Side-chain swaps in a minibinder against a mycobacterial ester cyclase

The target is an ester cyclase from Mycobacteriaceae: MVSDIERLRSLYLDYLVACNDHDFERMTTFYAPIISINDTPTDARTVTAQFAPLVAAFPDWRWTVRNMIIDATHISLNFSVTGTHRGVFEGIEPTGRDVTISEFTIYRVEGNRFTHVWDLADFASLREQIG

The starting binder: SFSNMSVEEMEEVLEEIVKYAEEKGDPELVKTIKQVLWSAYYLLEKLEALKEMKKKGKSSKEIEKEKKKIKALLEQINRGLESAIEEIEEEEEQ

Predicted complex (target, then binder):
């Protein structure tokens, strides 16, 4: 029981390193081949691919954990997410502004892979900060 | 122009450019090309989603909003390619 929590913590921290390194290939290895994202089945490559235009526009995009709660099968996180607007994002030319948004997410883990993610990132706030 | 390339052709080209950048030991070029490659994967998924929206009879307003997002993604990909080409040209001048 305790080793399960420690294993999931280590798994997630390794995943977070891949995310903050913007290492798309390594990020993809953490997902089940078909993973549920907000109740929509999605292939693992597509989950990672959604990230790419974001980090192209914000090359220093970084997740910092505020809160992390783990049980035997789920990992819950609250993030502070930061970046600097350096590239075109959703048609908006780079502004050079630093942005900070909140993100809340829950992962369900089976074996050593994420099978479900429920995610909410405050992109409305992001758009206000660069708009 | 990527408008005339198949998915496999685009992937092949970008993957060869990644290999080139790795062999040169240029981590910034590798990063840029990988961002373009993975954005292209996302573009292909969004194009398929747009086809499905039309089949499901989504409103013209919803479809146009999605097309605007796709156009913005295309612009971002093109700028990434331009940046990569400039970096390669600078390296060849040395």
């Amino acid at each position: 029981m305790v080793s399960d929590i420690e294993r999931l913590r280590s798994l997630y921290l390794d995943y977070l390193v891949a995310c903050n390194d913007h290492d798309f290939e390594r990020m993809t290895t953490f997902y089940a081949p078909i993973i549920s994202i907000n109740d929509t089945p999605t292939d693992a490559r597509t989950v990672t691919a959604q990230f790419a235009p974001l980090v192209a526009a914000f090359p220093d995009w970084r997740w910092t954990v505020r809160n992390m709660i783990i049980d035997a099968t789920h990992i819950s996180l609250n993030f502070s997410v930061t970046g600097t607007h350096r590239g075109v994002f959703e048609g908006i030319e780079p502004t050079g502004r630093d942005v900070t948004i909140s993100e809340f997410t829950i992962y369900r883990v089976e074996g050593n892979r994420f099978t479900h993610v429920w995610d909410l990132a405050d992109f409305a706030s992001l758009r206000e900060q660069i708009g | 122009s990527f408008s005339n390339m198949s998915v496999e052709e685009m992937e092949e080209v970008l993957e060869e450019i990644v290999k080139y950048a790795e062999e040169k030991g240029d981590p910034e070029l590798v990063k840029t090309i990988k961002q373009v490659l993975w954005s292209a994967y996302y573009l292909l998924e969004k194009l398929e989603a747009l086809k499905e929206m039309k089949k499901k009879g989504k409103s013209s307003k919803e479809i146009e909003k999605e097309k605007k997002k796709i156009k913005a993604l295309l612009e971002q990909i093109n700028r990434g390619l331009e940046s990569a080409i400039e970096e390669i040209e600078e390296e060849e001048e040395q």

Every structure and binding outcome here was predicted by computation, and none was measured.

Trial 1 made the swaps L44A and L47T in the binder's second helix, where neither leucine had steady contact with the target. Predicted affinity was higher, and the variant became the baseline, the best design so far against which later swaps were compared. Neither new residue engaged the target, so contacts did not explain the gain.

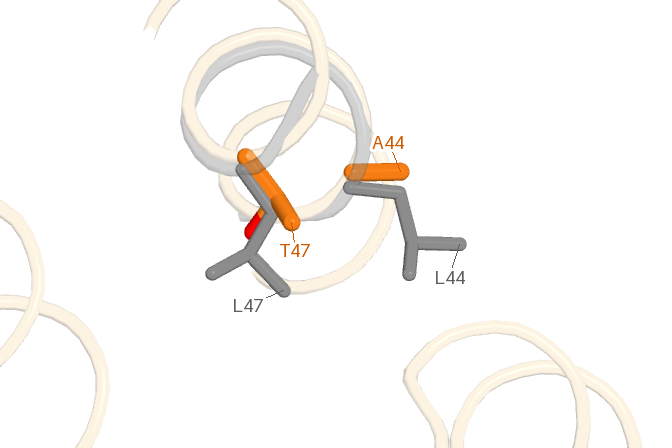
L44A and L47T, with old side chains gray and new ones orange; target residues, blue in the close-ups, are too distant to appear here. The close-ups each come from a single predicted structure, whose polar contacts are dashed; some don't hold up in repeat predictions, and the text doesn't count them.

Trial 2 tried Q35T in the same helix, where the glutamine lay against the target's F24 and A56. Predicted affinity rose, and the swap was kept. Threonine retained those neighbors and added the target's V55, although the binder's Q76 stopped nestling against target V88. A compact, methyl-bearing side chain probably suited this nonpolar patch better than a long amide.

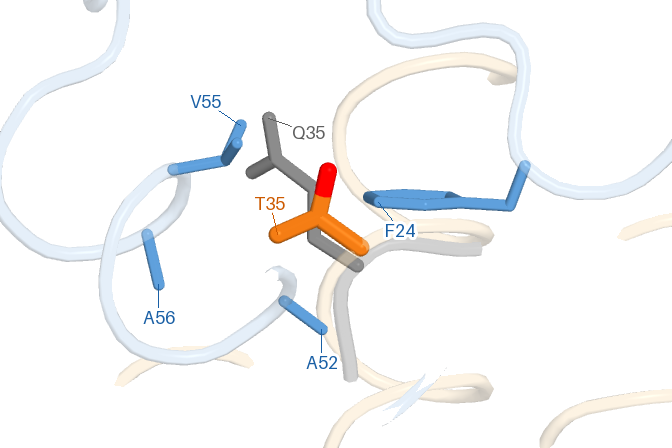
Q35T beside target F24, A52, V55 and A56.

Trial 3 combined Y42N and Q76E. The tyrosine covered target A49, Q50 and P53, while the third-helix glutamine hydrogen-bonded to the backbone of target P53 and V88. Predicted affinity was much lower, and the binder could not be placed reliably. Losing the ring could have mattered, as could losing the amide, since glutamate cannot donate a hydrogen bond to a backbone carbonyl.

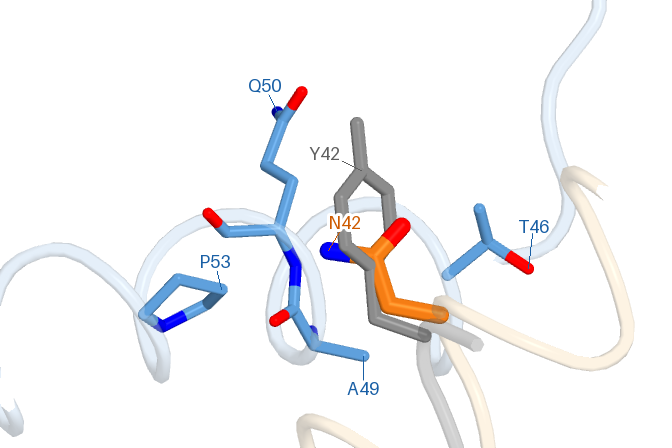
Y42N, overlaid on the baseline's pose, with target T46, A49, Q50 and P53.

Trial 4 paired E45Y with R79Y. The binder's E45 hydrogen-bonded to target T46, and its R79 leaned on target V88 and formed a salt bridge with E93. The pair left predicted affinity about the same and was not adopted. Y45 touched T46 without the hydrogen bond, Y79 had no steady partner, and the binder's A72 lost target E90. These polar links may have contributed little, or their loss may have been offset.

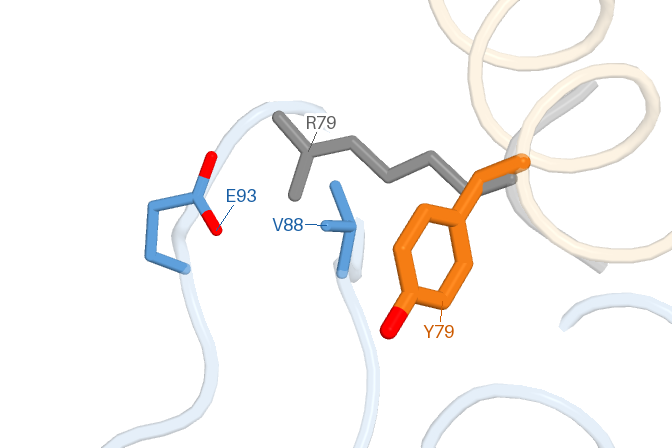
R79Y near target V88 and E93.

Trial 5, W38V, replaced a second-helix tryptophan that rested against target F24, E25, R45, T48 and A49. Predicted affinity fell sharply, and no trustworthy binding arrangement emerged. Valine is also hydrophobic but far smaller, and presumably could not span the surface that the broad indole ring had covered.

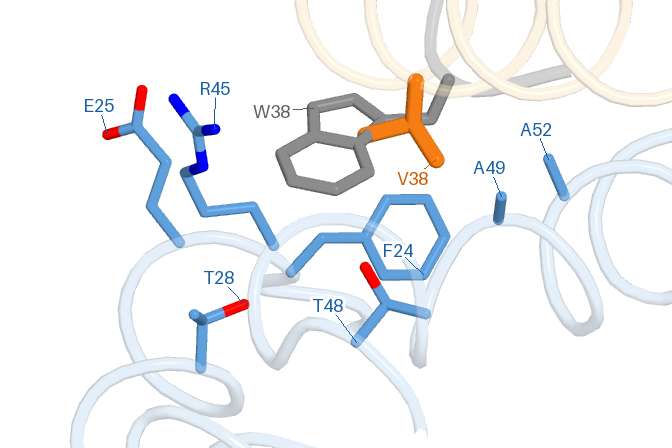
W38V among target F24, E25, R45, T48 and A49.

Trial 6 made S39A next door, where the serine only grazed target A52 and P53. The result was much lower predicted affinity, with the binder's position uncertain. Such faint contacts did not explain so large a loss from removing a hydroxyl.

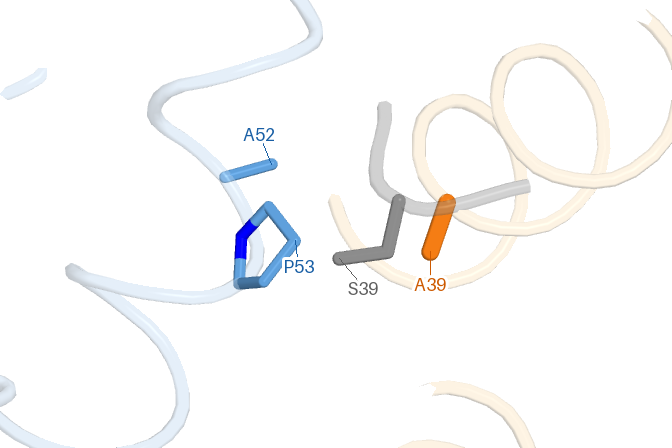
S39A, overlaid on the baseline's pose, with target A52 and P53.

Trial 7 brought Y42N and E45Y together, replacing the ring over target A49, Q50 and P53 and the glutamate bonded to target T46. Predicted affinity was far lower, and the complex could not be modelled with confidence. E45Y had been tolerated in trial 4, whereas Y42N also featured in trial 3, so suspicion fell on the missing ring.

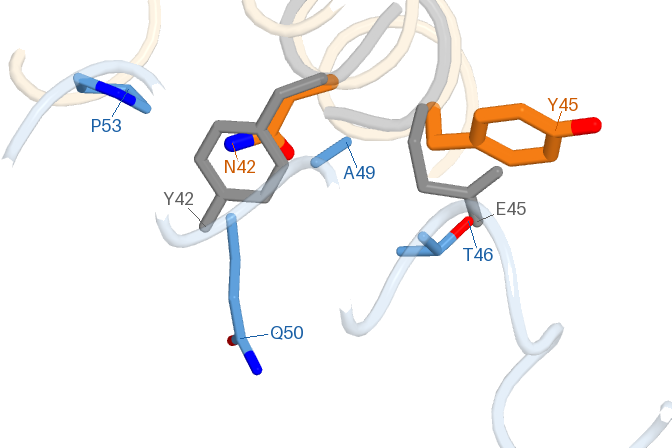
Y42N and E45Y, overlaid on the baseline's pose, with target T46, A49, Q50 and P53.

Trial 8 introduced T35I and S39V. The threonine sat against target F24, V55 and A56, and the serine brushed target A52 and P53. A steep drop in predicted affinity followed, with no dependable placement. Both replacements were bulkier and may have crowded the target's helix, though their effects could not be separated.

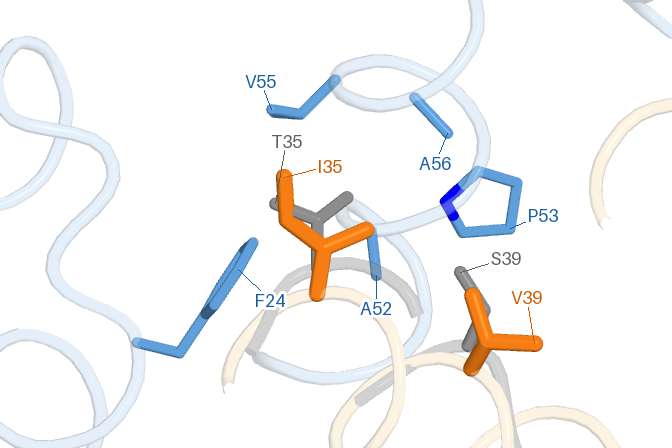
T35I and S39V, overlaid on the baseline's pose, with target F24, A52, P53, V55 and A56.

Trial 9 made E45N and L74R. The glutamate hydrogen-bonded to target T46, while the third-helix leucine had no lasting target contact. Predicted affinity was higher, and both swaps entered the baseline. N45 kept the hydrogen bond, and R74 found no steady partner. Elsewhere, the binder's S39 settled against target P53, and its Q76 again nestled against target V88. The shorter, neutral asparagine may have allowed closer seating, but neither swap was tested alone.

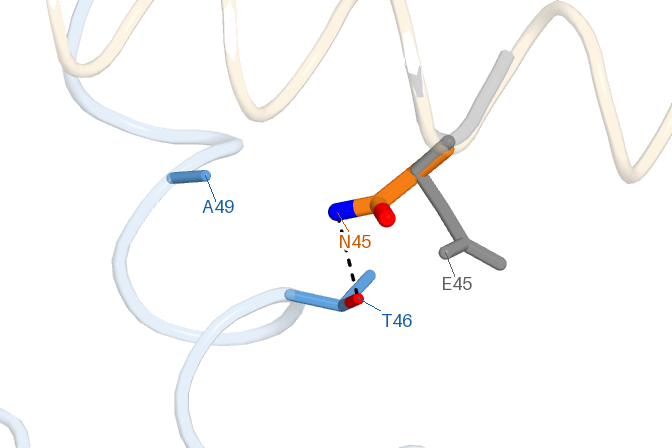
E45N beside target T46 and A49.

Trial 10 tested T35W, at the target's F24, V55 and A56 patch, with N45H, at the hydrogen bond to target T46. Predicted affinity came out lower. Tryptophan kept the patch and reached target P59, but histidine touched T46 without bonding, and the binder's K31 lost contact with target H22. The large ring may have shifted the helix, or the lost bond may have mattered, although trial 4 had tolerated that loss.

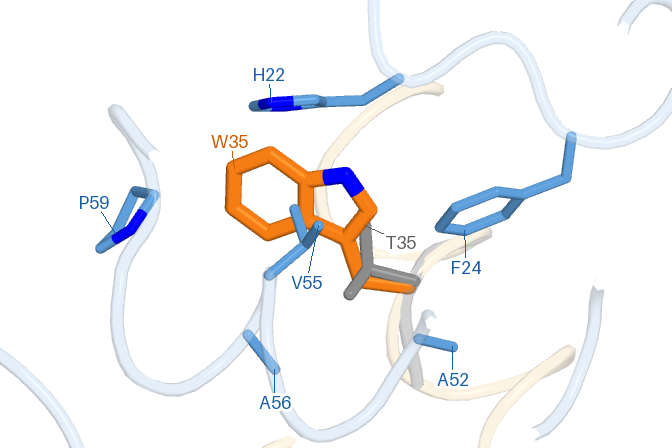
T35W with target H22, F24, V55, A56 and P59.

Trial 11, K68E, reversed the charge of a third-helix residue with no steady target contact. Predicted affinity was essentially unchanged, and the baseline stood. The glutamate also stayed clear of the target, which probably explains why its charge mattered little.

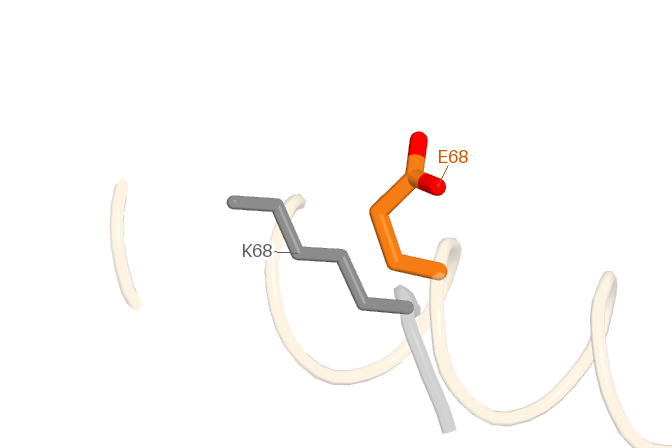
K68E, with no target residue near enough to draw.

Trial 12 combined Q76A and R79K. The glutamine hydrogen-bonded to the backbone of target P53 and V88, and the arginine touched target V88 and paired with E93. Predicted affinity declined. Lysine kept the salt bridge but left V88, which alanine only skimmed, and the backbone hydrogen bonds disappeared. Given the tolerance of R79Y in trial 4, losing the glutamine was the likelier cause.

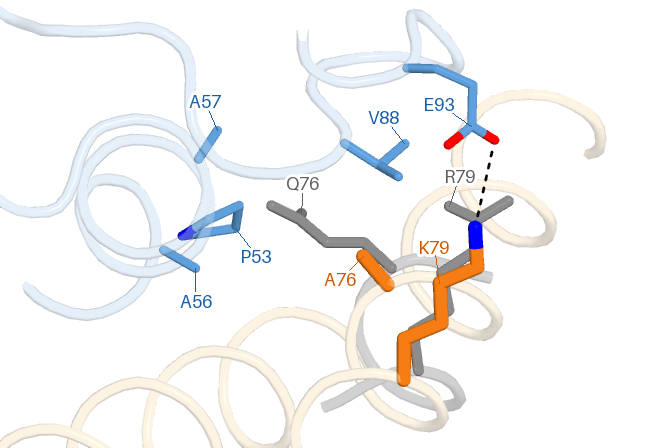
Q76A and R79K with target P53, A56, V88 and E93.

Trial 13 revisited S39A, together with A49V. The serine now rested on target P53, while the binder's A49 had no steady target contact. Predicted affinity hardly moved, and neither swap was kept. A39 just reached target A52, V49 made no lasting contact, and the binder's N45 lost its hydrogen bond to target T46. The contrast with trial 6 suggested that the serine's importance depended on context, whether the newer baseline or the accompanying valine.

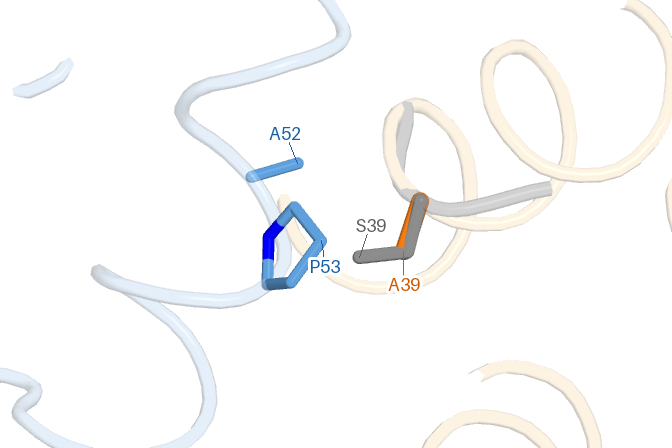
S39A beside target A52 and P53.

Trial 14 made Y42I alone, replacing the tyrosine over target A49, Q50 and P53. Predicted affinity was much lower. Isoleucine nevertheless touched the same residues, while the binder's Q76 traded side-chain contact with target V88 for A56. Touching the same neighbors was apparently insufficient, perhaps because a branched side chain could not reproduce the flat ring's fit against proline.

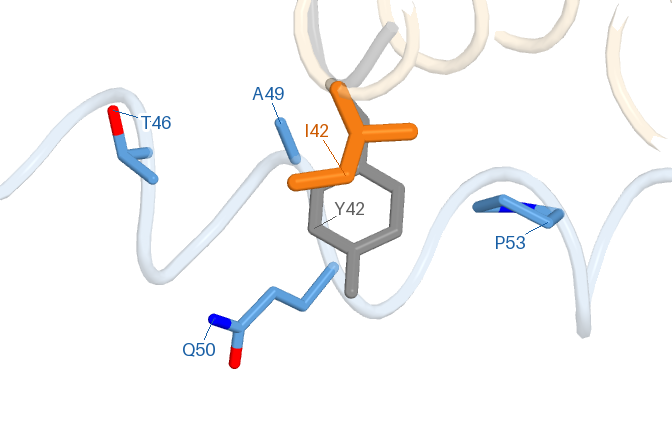
Y42I with target T46, A49, Q50 and P53.

Trial 15 paired S39D with Y42W, changing the serine against target P53 and the tyrosine over target A49, Q50 and P53. Predicted affinity plunged, leaving no reliable model of the complex. Aspartate may have buried a charge against a nonpolar surface, or tryptophan may have been too large for the tyrosine's space.

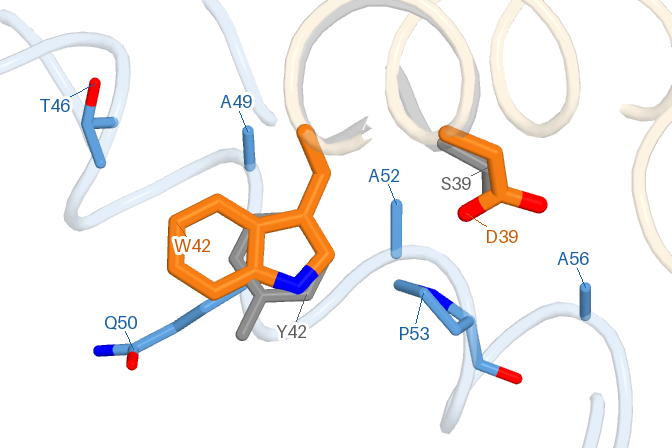
S39D and Y42W, overlaid on the baseline's pose, with target Q50, A52, P53 and A56.

Trial 16 tried Y41H, at a second-helix tyrosine that only brushed target A49. There was little change in predicted affinity, so the tyrosine stayed. Histidine lightly touched target R45 and A49, and the binder's K34 lost its salt bridge with target E25. Both the ring and that bridge seemed peripheral.

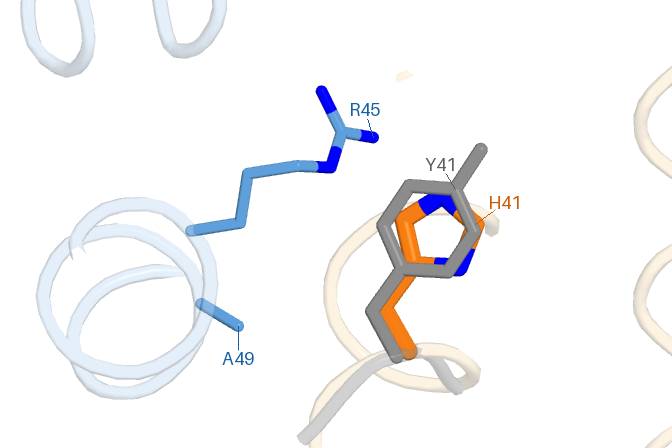
Y41H near target R45 and A49.

Trial 17 made S59P in a binder loop and E66L in the third helix, both without steady target contact. Predicted affinity held about level, and the pair was not retained. Neither new residue engaged the target. The binder's K31 exchanged target H22 for a hydrogen bond to D21's backbone, its Y41 bonded to target R45, and its Q76 touched target A56, apparently without net benefit.

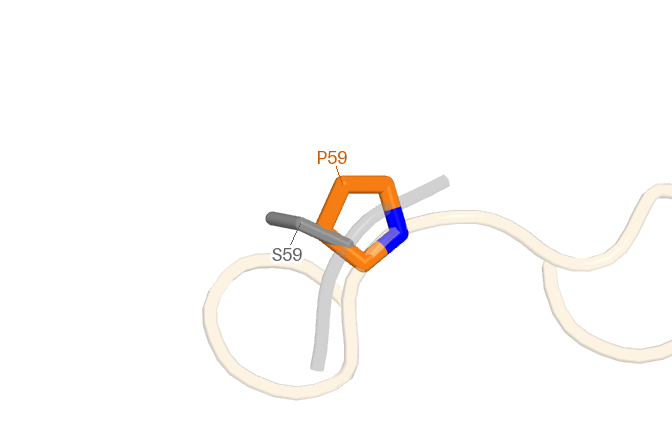
S59P, with no target residue near enough to draw.

The best design came from trial 9 and carried Q35T, L44A, E45N, L47T and L74R. Its interface was confidently modelled, and its predicted affinity was much higher than the starting binder's.

Its sequence: SFSNMSVEEMEEVLEEIVKYAEEKGDPELVKTIKTVLWSAYYLANKTEALKEMKKKGKSSKEIEKEKKKIKALREQINRGLESAIEEIEEEEEQ

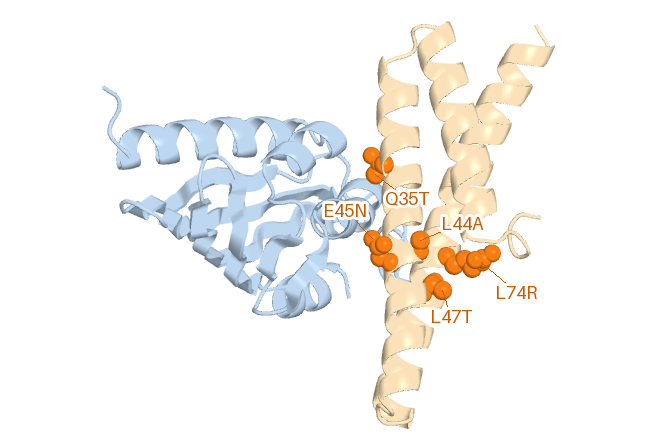
The final complex, with the target pale blue, the binder pale orange and side chains that differ from the start as orange spheres.

Against this target, the predictions favor an interface carried by the binder's W38 and Y42: a broad tryptophan across target F24, E25, R45, T48 and A49, and a tyrosine over target A49, Q50 and P53. Valine at 38 and isoleucine at 42 were very costly, and every variant lacking Y42 fared far worse.

Around these rings, the predictions favor compact threonine at binder position 35, facing the target's nonpolar F24, V55 and A56, and small serine at 39. They also favor glutamine at 76, whose amide reaches the backbone of target P53 and V88. Added bulk at 35 or 39 and acidic residues at 39 or 76 look best avoided, although those swaps were tested only in pairs.

Asparagine at binder position 45 suits target T46, but shares its credit with L74R. Position 41 and the salt bridges to target E25 and E93 appear more forgiving. Swaps away from the interface sometimes helped, as L44A and L47T did together, for reasons the contacts did not reveal.